# Shaping a nanobody against a plant helical protein

A lysine juts from one helix of our target, and in the starting model a tryptophan, aspartates and an arginine from the binder gather around it. The target is a putative tetratricopeptide-like helical domain-containing protein from asterids, and the binder is a nanobody.

Here is the target: MILMCYPLHHQPVTLPRGFKSDIGKGGGDVGGTTELEGLPPPPAGVTSSLTKNKGMDNYKAGQYPDAIKWLSWAVILLEKAGDNAGTMEVLSSRASCYKEVGEYKKAVAGYSKVLEQDGKNVAVLVQRALLYESMEKYKLGAEDLRTVMNIDPGNKVARITIHRLTKLAS

And our starting nanobody: QVQLVESGGGLVQVGGSLRLSCVVSGSVSSLRWMGWYRQAPGKRREMVADISKVGWIDYAGSVKGRFTISRDNAKKTSYLQMNNVKPEDTGVYYCRLTGFGQYWGQGTQVTVSS

A model of the two together, with the target as the first chain:
Amino acid sequence: MILMCYPLHHQPVTLPRGFKSDIGKGGGDVGGTTELEGLPPPPAGVTSSLTKNKGMDNYKAGQYPDAIKWLSWAVILLEKAGDNAGTMEVLSSRASCYKEVGEYKKAVAGYSKVLEQDGKNVAVLVQRALLYESMEKYKLGAEDLRTVMNIDPGNKVARITIHRLTKLAS
Amino acid sequence: QVQLVESGGGLVQVGGSLRLSCVVSGSVSSLRWMGWYRQAPGKRREMVADISKVGWIDYAGSVKGRFTISRDNAKKTSYLQMNNVKPEDTGVYYCRLTGFGQYWGQGTQVTVSS
Repeated sequence: MILMCYPLHHQPVTLPRGFKSDIGKGGGDVGGTTELEGLPPPPAGVTSSLTKNKGMDNYKAGQYPDAIKWLSWAVILLEKAGDNAGTMEVLSSRASCYKEVGEYKKAVAGYSKVLEQDGKNVAVLVQRALLYESMEKYKLGAEDLRTVMNIDPGNKVARITIHRLTKLAS
Repeated sequence: QVQLVESGGGLVQVGGSLRLSCVVSGSVSSLRWMGWYRQAPGKRREMVADISKVGWIDYAGSVKGRFTISRDNAKKTSYLQMNNVKPEDTGVYYCRLTGFGQYWGQGTQVTVSS
């Protein structure tokens, strides 16, 4: 990301202008680099809780590009604090927003980053499998659901979906 | 294993300068934030400066304008340039790496003499 070095002066809280909705063209990093490309530093005094709440409000309202901007600030602030659980939660939510805007590679990257830290997270495995289905990557989706079935054999979504994806992969 | 090794600490006169370095070795999943914290005797460890992978910077108010943090991502190294040091800058300076997980160096002593 090309980060403009803003002075650490007090700045009003505003929605960033010029924020790009897709992964930065020269990035290639797993999800995290995209939220920093073209996004100015958070204004002084802006907290992870504020940014997360605004991101989630926008997500519920179907305002996915705005949600991505707010949740990207939340990820950065939670990572700075060393809050792994909060970081994973926000990464999952932002990945869902990326899916809704058709940024499938960015969505996969976000879910995958969570699974690197919590490889037995059933909810995220299911979300990534459904995303792989949307991408017609049926073998990868089935692999995620096999992992889900090993952890939580009673998972209804995995039980129903794994048969479909396995058939489509053949 | 991940290791953070600080260097550059020592004795410095009031008003002088010192440059600290922190090299990260080992396998890490993320170098998202590199930072410097310090602990004076009898006080809690406090943030001095943080710099993100893409260059976003945060300073403690007490060091703004005197200290400069930078990083070299290719070398997995962060630097803290300490200028115009004051007696209250005395303490053990710790390198910190965060992103997924949190890692600390073993610390390097900085002593500001009058």

Every structure and binding change you will meet is computed, not measured in a lab. Numbering runs sequentially along each chain, without an antibody scheme. Each variant is built on the best design so far, which we call the template.

## 1. S30N+W56I

The binder's S30 has no steady partner, while W56 in CDR2 lies against target L39, P40, P41, P42, W73 and I76. With S30N+W56I, the predicted grip loosens. No reliable pose emerges. Perhaps branched isoleucine covers prolines less well than a flat ring, though either replacement could be responsible.

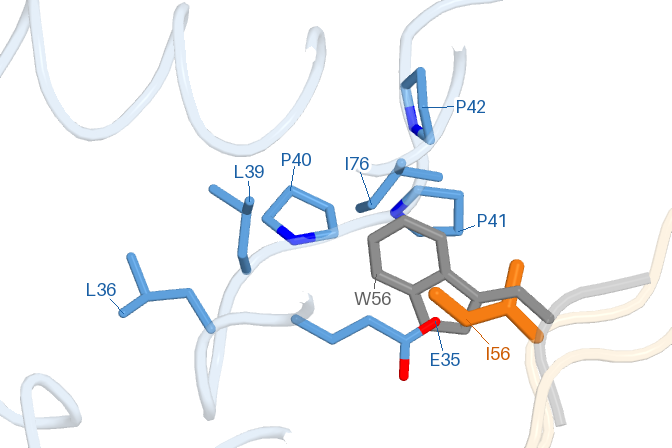
W56I, with the old side chain gray, the new one orange, and target residues including L39, P40, P41 and P42 blue. Dashes in these pictures mark polar contacts in a single prediction; the description keeps to bonds found in a majority of the models.

## 2. S52L+F100Y

Let's talk about S52L+F100Y. Binder S52 makes no lasting contact, and F100 in CDR3 rests on target T87, M88, L91, K113 and Q117. The pair helps predicted binding and enters the template. In a shifted pose, L52 meets target T33 and I76, and Y100 meets E79, L91 and K113. Leucine plausibly adds nonpolar packing, but we cannot divide the credit.

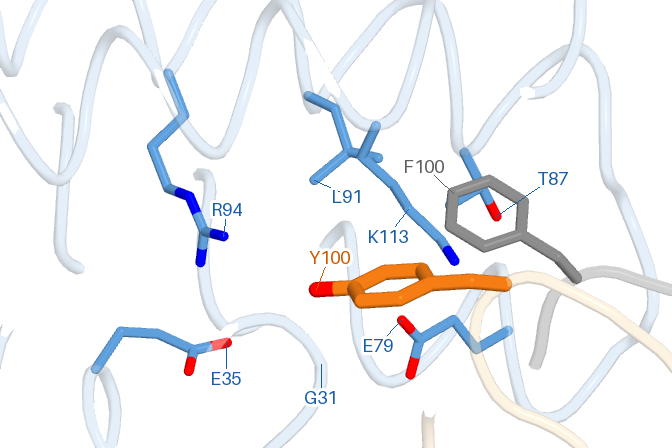
F100Y beside target E79, L91 and K113.

## 3. R96Q+T98H+Q102Y

In CDR3, R96 and T98 hydrogen-bond to the target backbone at K80 and E79 respectively, and Q102 grazes G82. Predicted affinity for this variant is far lower than the template's. It cannot be placed with confidence, possibly because backbone bonds demand a precise side-chain reach.

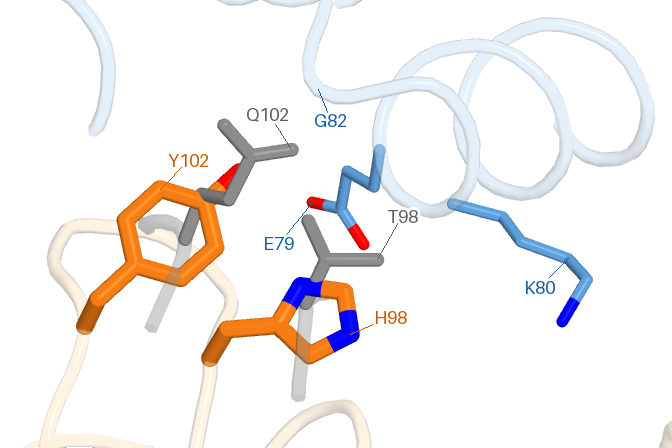
T98H and Q102Y near target E79, K80 and G82.

## 4. W33F+L52F+Y100F

W33 in CDR1 covers target I76, E79 and K80 and bonds to I76's backbone. Binder L52 touches target T33 and I76, and Y100 touches E79, L91 and K113. Next to the template, this variant is predicted to bind far worse. Its pose is uncertain. Phenylalanine lacks tryptophan's hydrogen-bond donor, which may contribute.

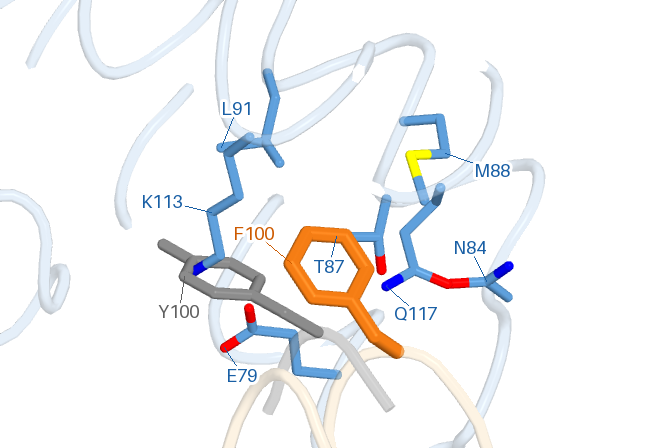
Y100F among target T87, M88, L91 and K113.

## 5. W33H+K53L+Y100F

Binder W33 and Y100 start with those same partners, and K53 in CDR2 brushes target T33. This variant's modelled grip is looser than before. The pose moves: H33 bonds to target E79 but leaves I76, L53 leans on T33, and F100 regains its original partners. Binder R32 loses its salt bridge to target E35. The losses may outweigh the new packing.

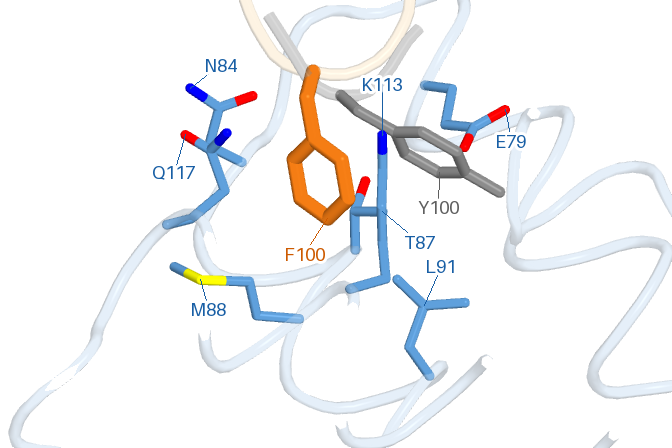
Y100F with target M88, L91, K113 and Q117.

## 6. W56F

Binder W56 currently covers target P40, P41, P42, W73 and I76. The model says W56F greatly strengthens the interface, so we keep it. F56 trades target W73 for L39, while binder L31 and N73 pick up target V30. The smaller ring probably still suits the prolines while letting neighbouring loops settle closer.

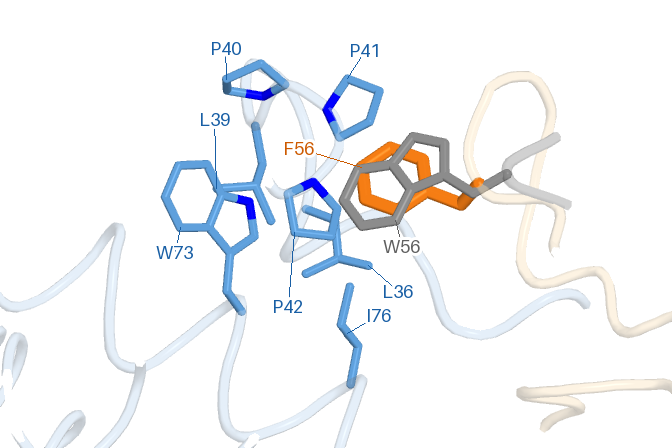
W56F against target L39, P40, P41, P42, W73 and I76.

## 7. L31R+D50E

L31 in CDR1 contacts target V30 and G31, with backbone bonds to V30 and G32; binder D50 lies against target K80. L31R+D50E loosens the predicted grip sharply, leaving no dependable pose. Arginine may suit the valine poorly, or the longer glutamate may crowd the lysine.

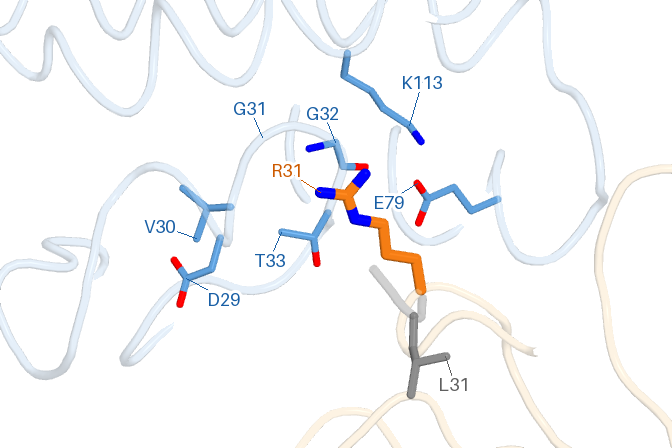
L31R near target D29, V30, G31 and G32.

## 8. V28I

Now consider V28I, at a CDR1 position with no steady target contact. It hurts predicted binding badly. Isoleucine finds no partner either, and binder L31 loses its backbone bond to target V30. The loop may be disturbed, but the contacts hardly explain so large a drop.

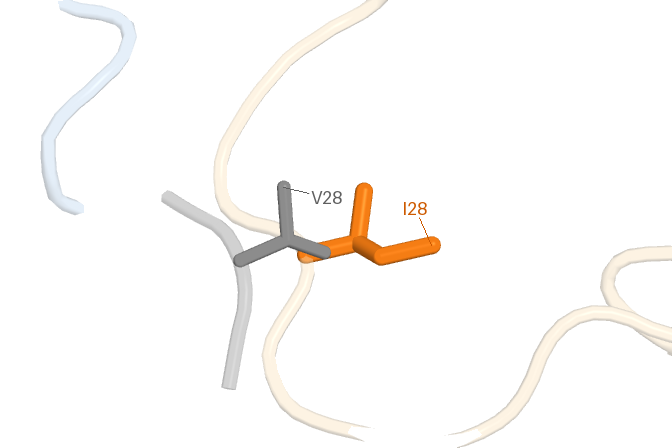
V28I, with no target residue close enough to draw.

## 9. R96K

Binder R96 donates a hydrogen bond to the backbone of target K80. With R96K, computed affinity is far lower, and no clear pose remains. Since the charge is preserved, arginine's reach and forked hydrogen-bonding tip probably matter.

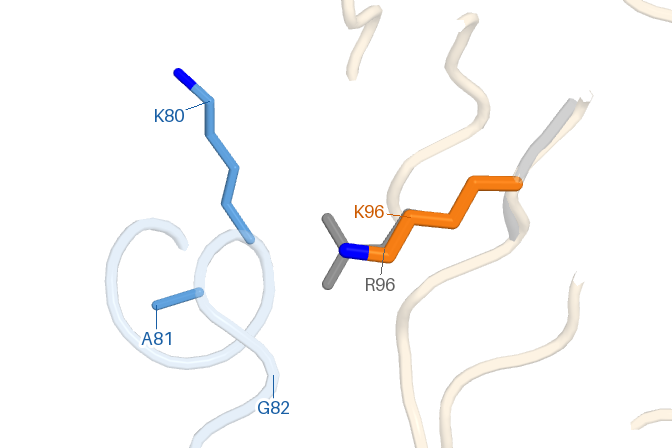
R96K laid onto the template's pose, beside target K80, A81 and G82.

## 10. R32K+G99K

R32 in CDR1 forms salt bridges with target E35 and E79 and bonds to G32's backbone; binder G99 skims E79. R32K+G99K is expected to bind far worse than the template. In the altered pose, K32 merely rests on target E79, and K99 has no stable partner. Lysine seemingly cannot reproduce arginine's network, though losing glycine's flexibility could also matter.

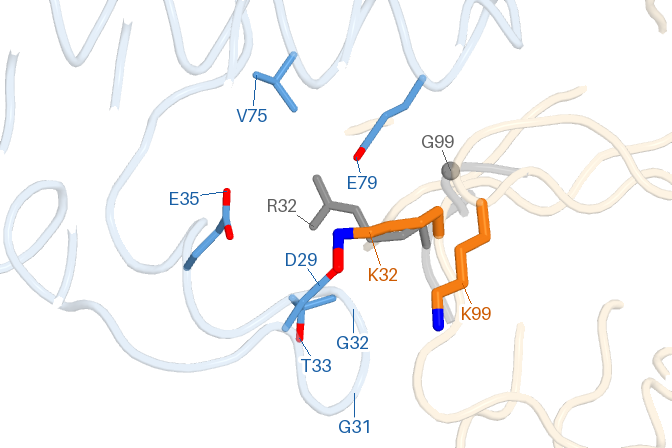
R32K and G99K near target G32, E35 and E79.

## 11. V28I+D50V+Y100F

Binder V28 has no steady contact, D50 touches target K80, and Y100 now touches only target K113. This variant's predicted grip is tighter, and it becomes the template. I28 and V50 just brush target V30 and K80 respectively. F100 nestles among target N84, T87, M88, L91, K113 and Q117, and its neighbours T98, G99 and G101 gain hydrogen bonds, although R96 loses its own. Shedding the hydroxyl may seat CDR3 better in this setting, but no replacement is isolated. Notice that V28I, harmful alone, comes along.

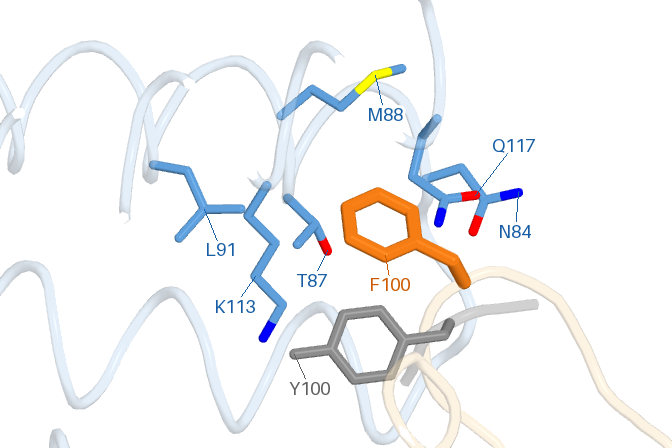
Y100F amid target N84, T87, M88, L91, K113 and Q117.

## 12. V50D+L52S+K53S

In CDR2, V50 grazes target K80, L52 covers T33, L36 and I76, and K53 leans on T33. These replacements greatly loosen the modelled grip, and the placement becomes unreliable. The serines may be too short to maintain that packing.

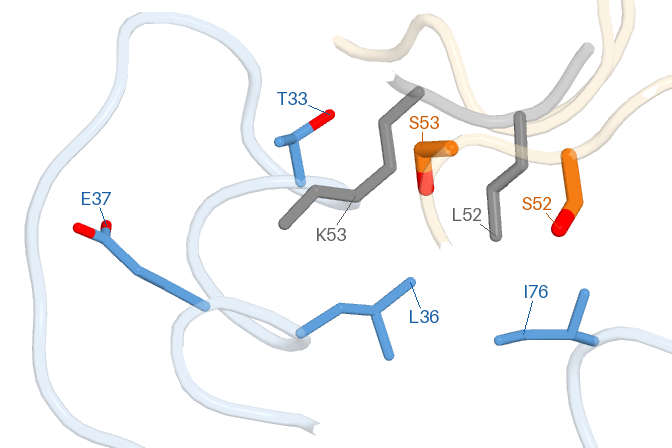
L52S and K53S near target T33, L36 and I76.

## 13. R32L+F56M

Let's turn to R32L+F56M. Binder R32 holds the target glutamates, and F56 covers the target's proline stretch. The pair severely hurts predicted binding. We have no trustworthy pose, but leucine cannot form salt bridges and methionine has no ring, so either could contribute.

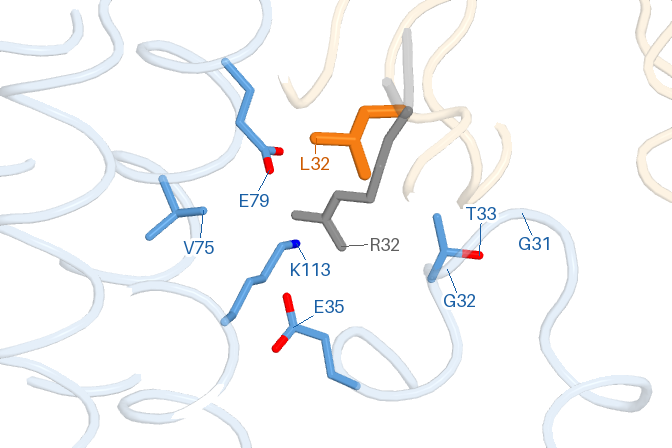
R32L laid onto the template's pose, near target E35 and E79.

## 14. R32E+F100Y

Again binder R32 starts between target E35 and E79, with F100 against the patch around M88 and L91. Predicted affinity for R32E+F100Y is far lower, with no convincing pose. Repulsion among glutamates is the likelier cause, since earlier templates tolerate Y100.

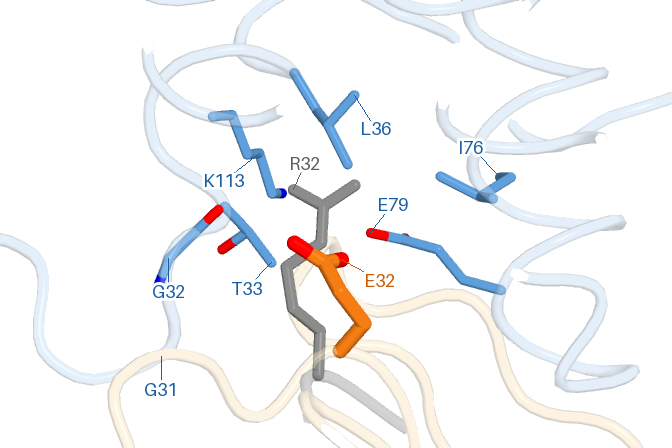
R32E laid onto the template's pose, near target G32, E79 and K113.

## 15. R32T+K53D+T98K

Alongside R32's salt bridges, binder K53 touches target T33, and T98 bonds to the backbone of target E79 and K80. This variant is predicted to bind far worse. Its position is unresolved; lost salt bridges and an oversized side chain at 98 are both plausible reasons.

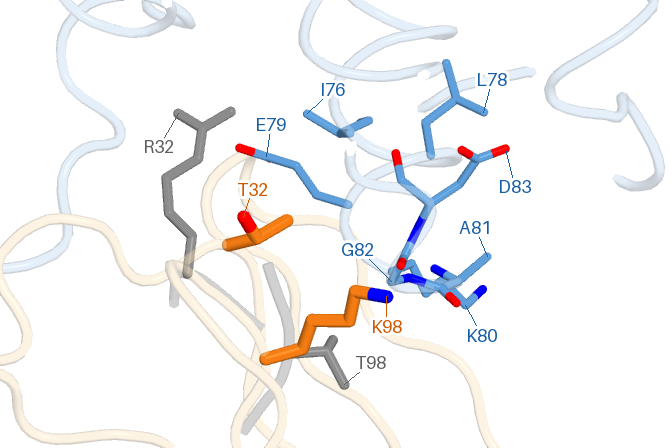
R32T and T98K laid onto the template's pose, near target E79 and K80.

## 16. S30W+G55D

Binder S30 and G55 only skim target Q117 and P41 respectively. With S30W+G55D, the computed grip is much looser. W30 reaches target K113 and bonds to E116, and D55 presses on P41. But the pose shifts, breaking the bonds from binder T98 to target K80 and from G99 to E79. New contacts at the rim apparently cost better ones at the centre.

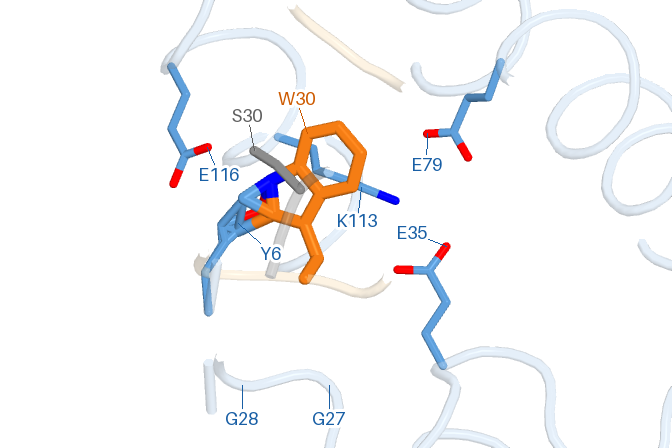
S30W near target K113 and E116, with the old binder laid onto the new pose.

## 17. W33F+R96Y+G101Y

Binder W33 covers target I76, E79 and K80, R96 now only brushes K80, and G101's backbone bonds to target N84. The model says these replacements greatly weaken the interface, and it offers no firm pose. Losing tryptophan's hydrogen bond or crowding CDR3 with rings could explain it.

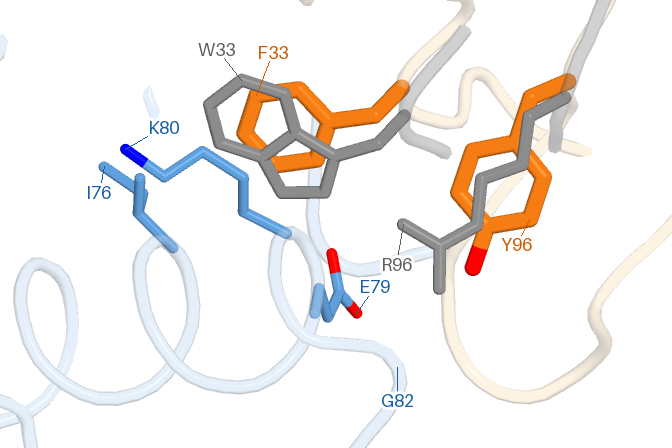
W33F and R96Y beside target I76, E79, K80 and G82.

## What this target wants

Our best design is variant 11, predicted to bind far better than the start, with a confidently modelled interface. It carries V28I+D50V+S52L+W56F, with position 100 back at phenylalanine.

Its sequence is: QVQLVESGGGLVQVGGSLRLSCVVSGSISSLRWMGWYRQAPGKRREMVAVILKVGFIDYAGSVKGRFTISRDNAKKTSYLQMNNVKPEDTGVYYCRLTGFGQYWGQGTQVTVSS

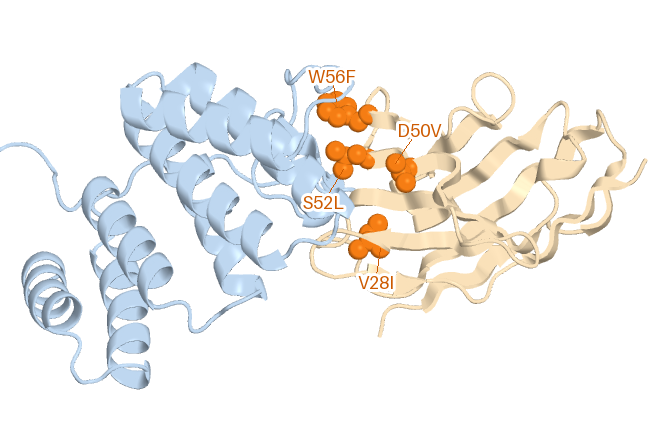
The final complex, target pale blue and binder pale orange, with side chains that differ from the start as orange spheres.

The predictions favor arginine at binder position 32 to bridge target E35 and E79, and tryptophan at 33 to cover the helix around I76 and K80. In CDR2, they favor leucine at 52 against target T33, L36 and I76, and phenylalanine at 56 on the prolines, the clearest single gain. Binder D58 pairs with target K80, though it is never varied. In CDR3, they favor keeping R96, with F100 on the target's M88 and L91 patch and small neighbours, T98, G99 and G101, making hydrogen bonds.

They argue against treating lysine as a substitute for arginine, facing the target's glutamates with an acid, and adding bulk at the rim or beside F100. Much of this rests on combined replacements, so judge each one in the template that will carry it.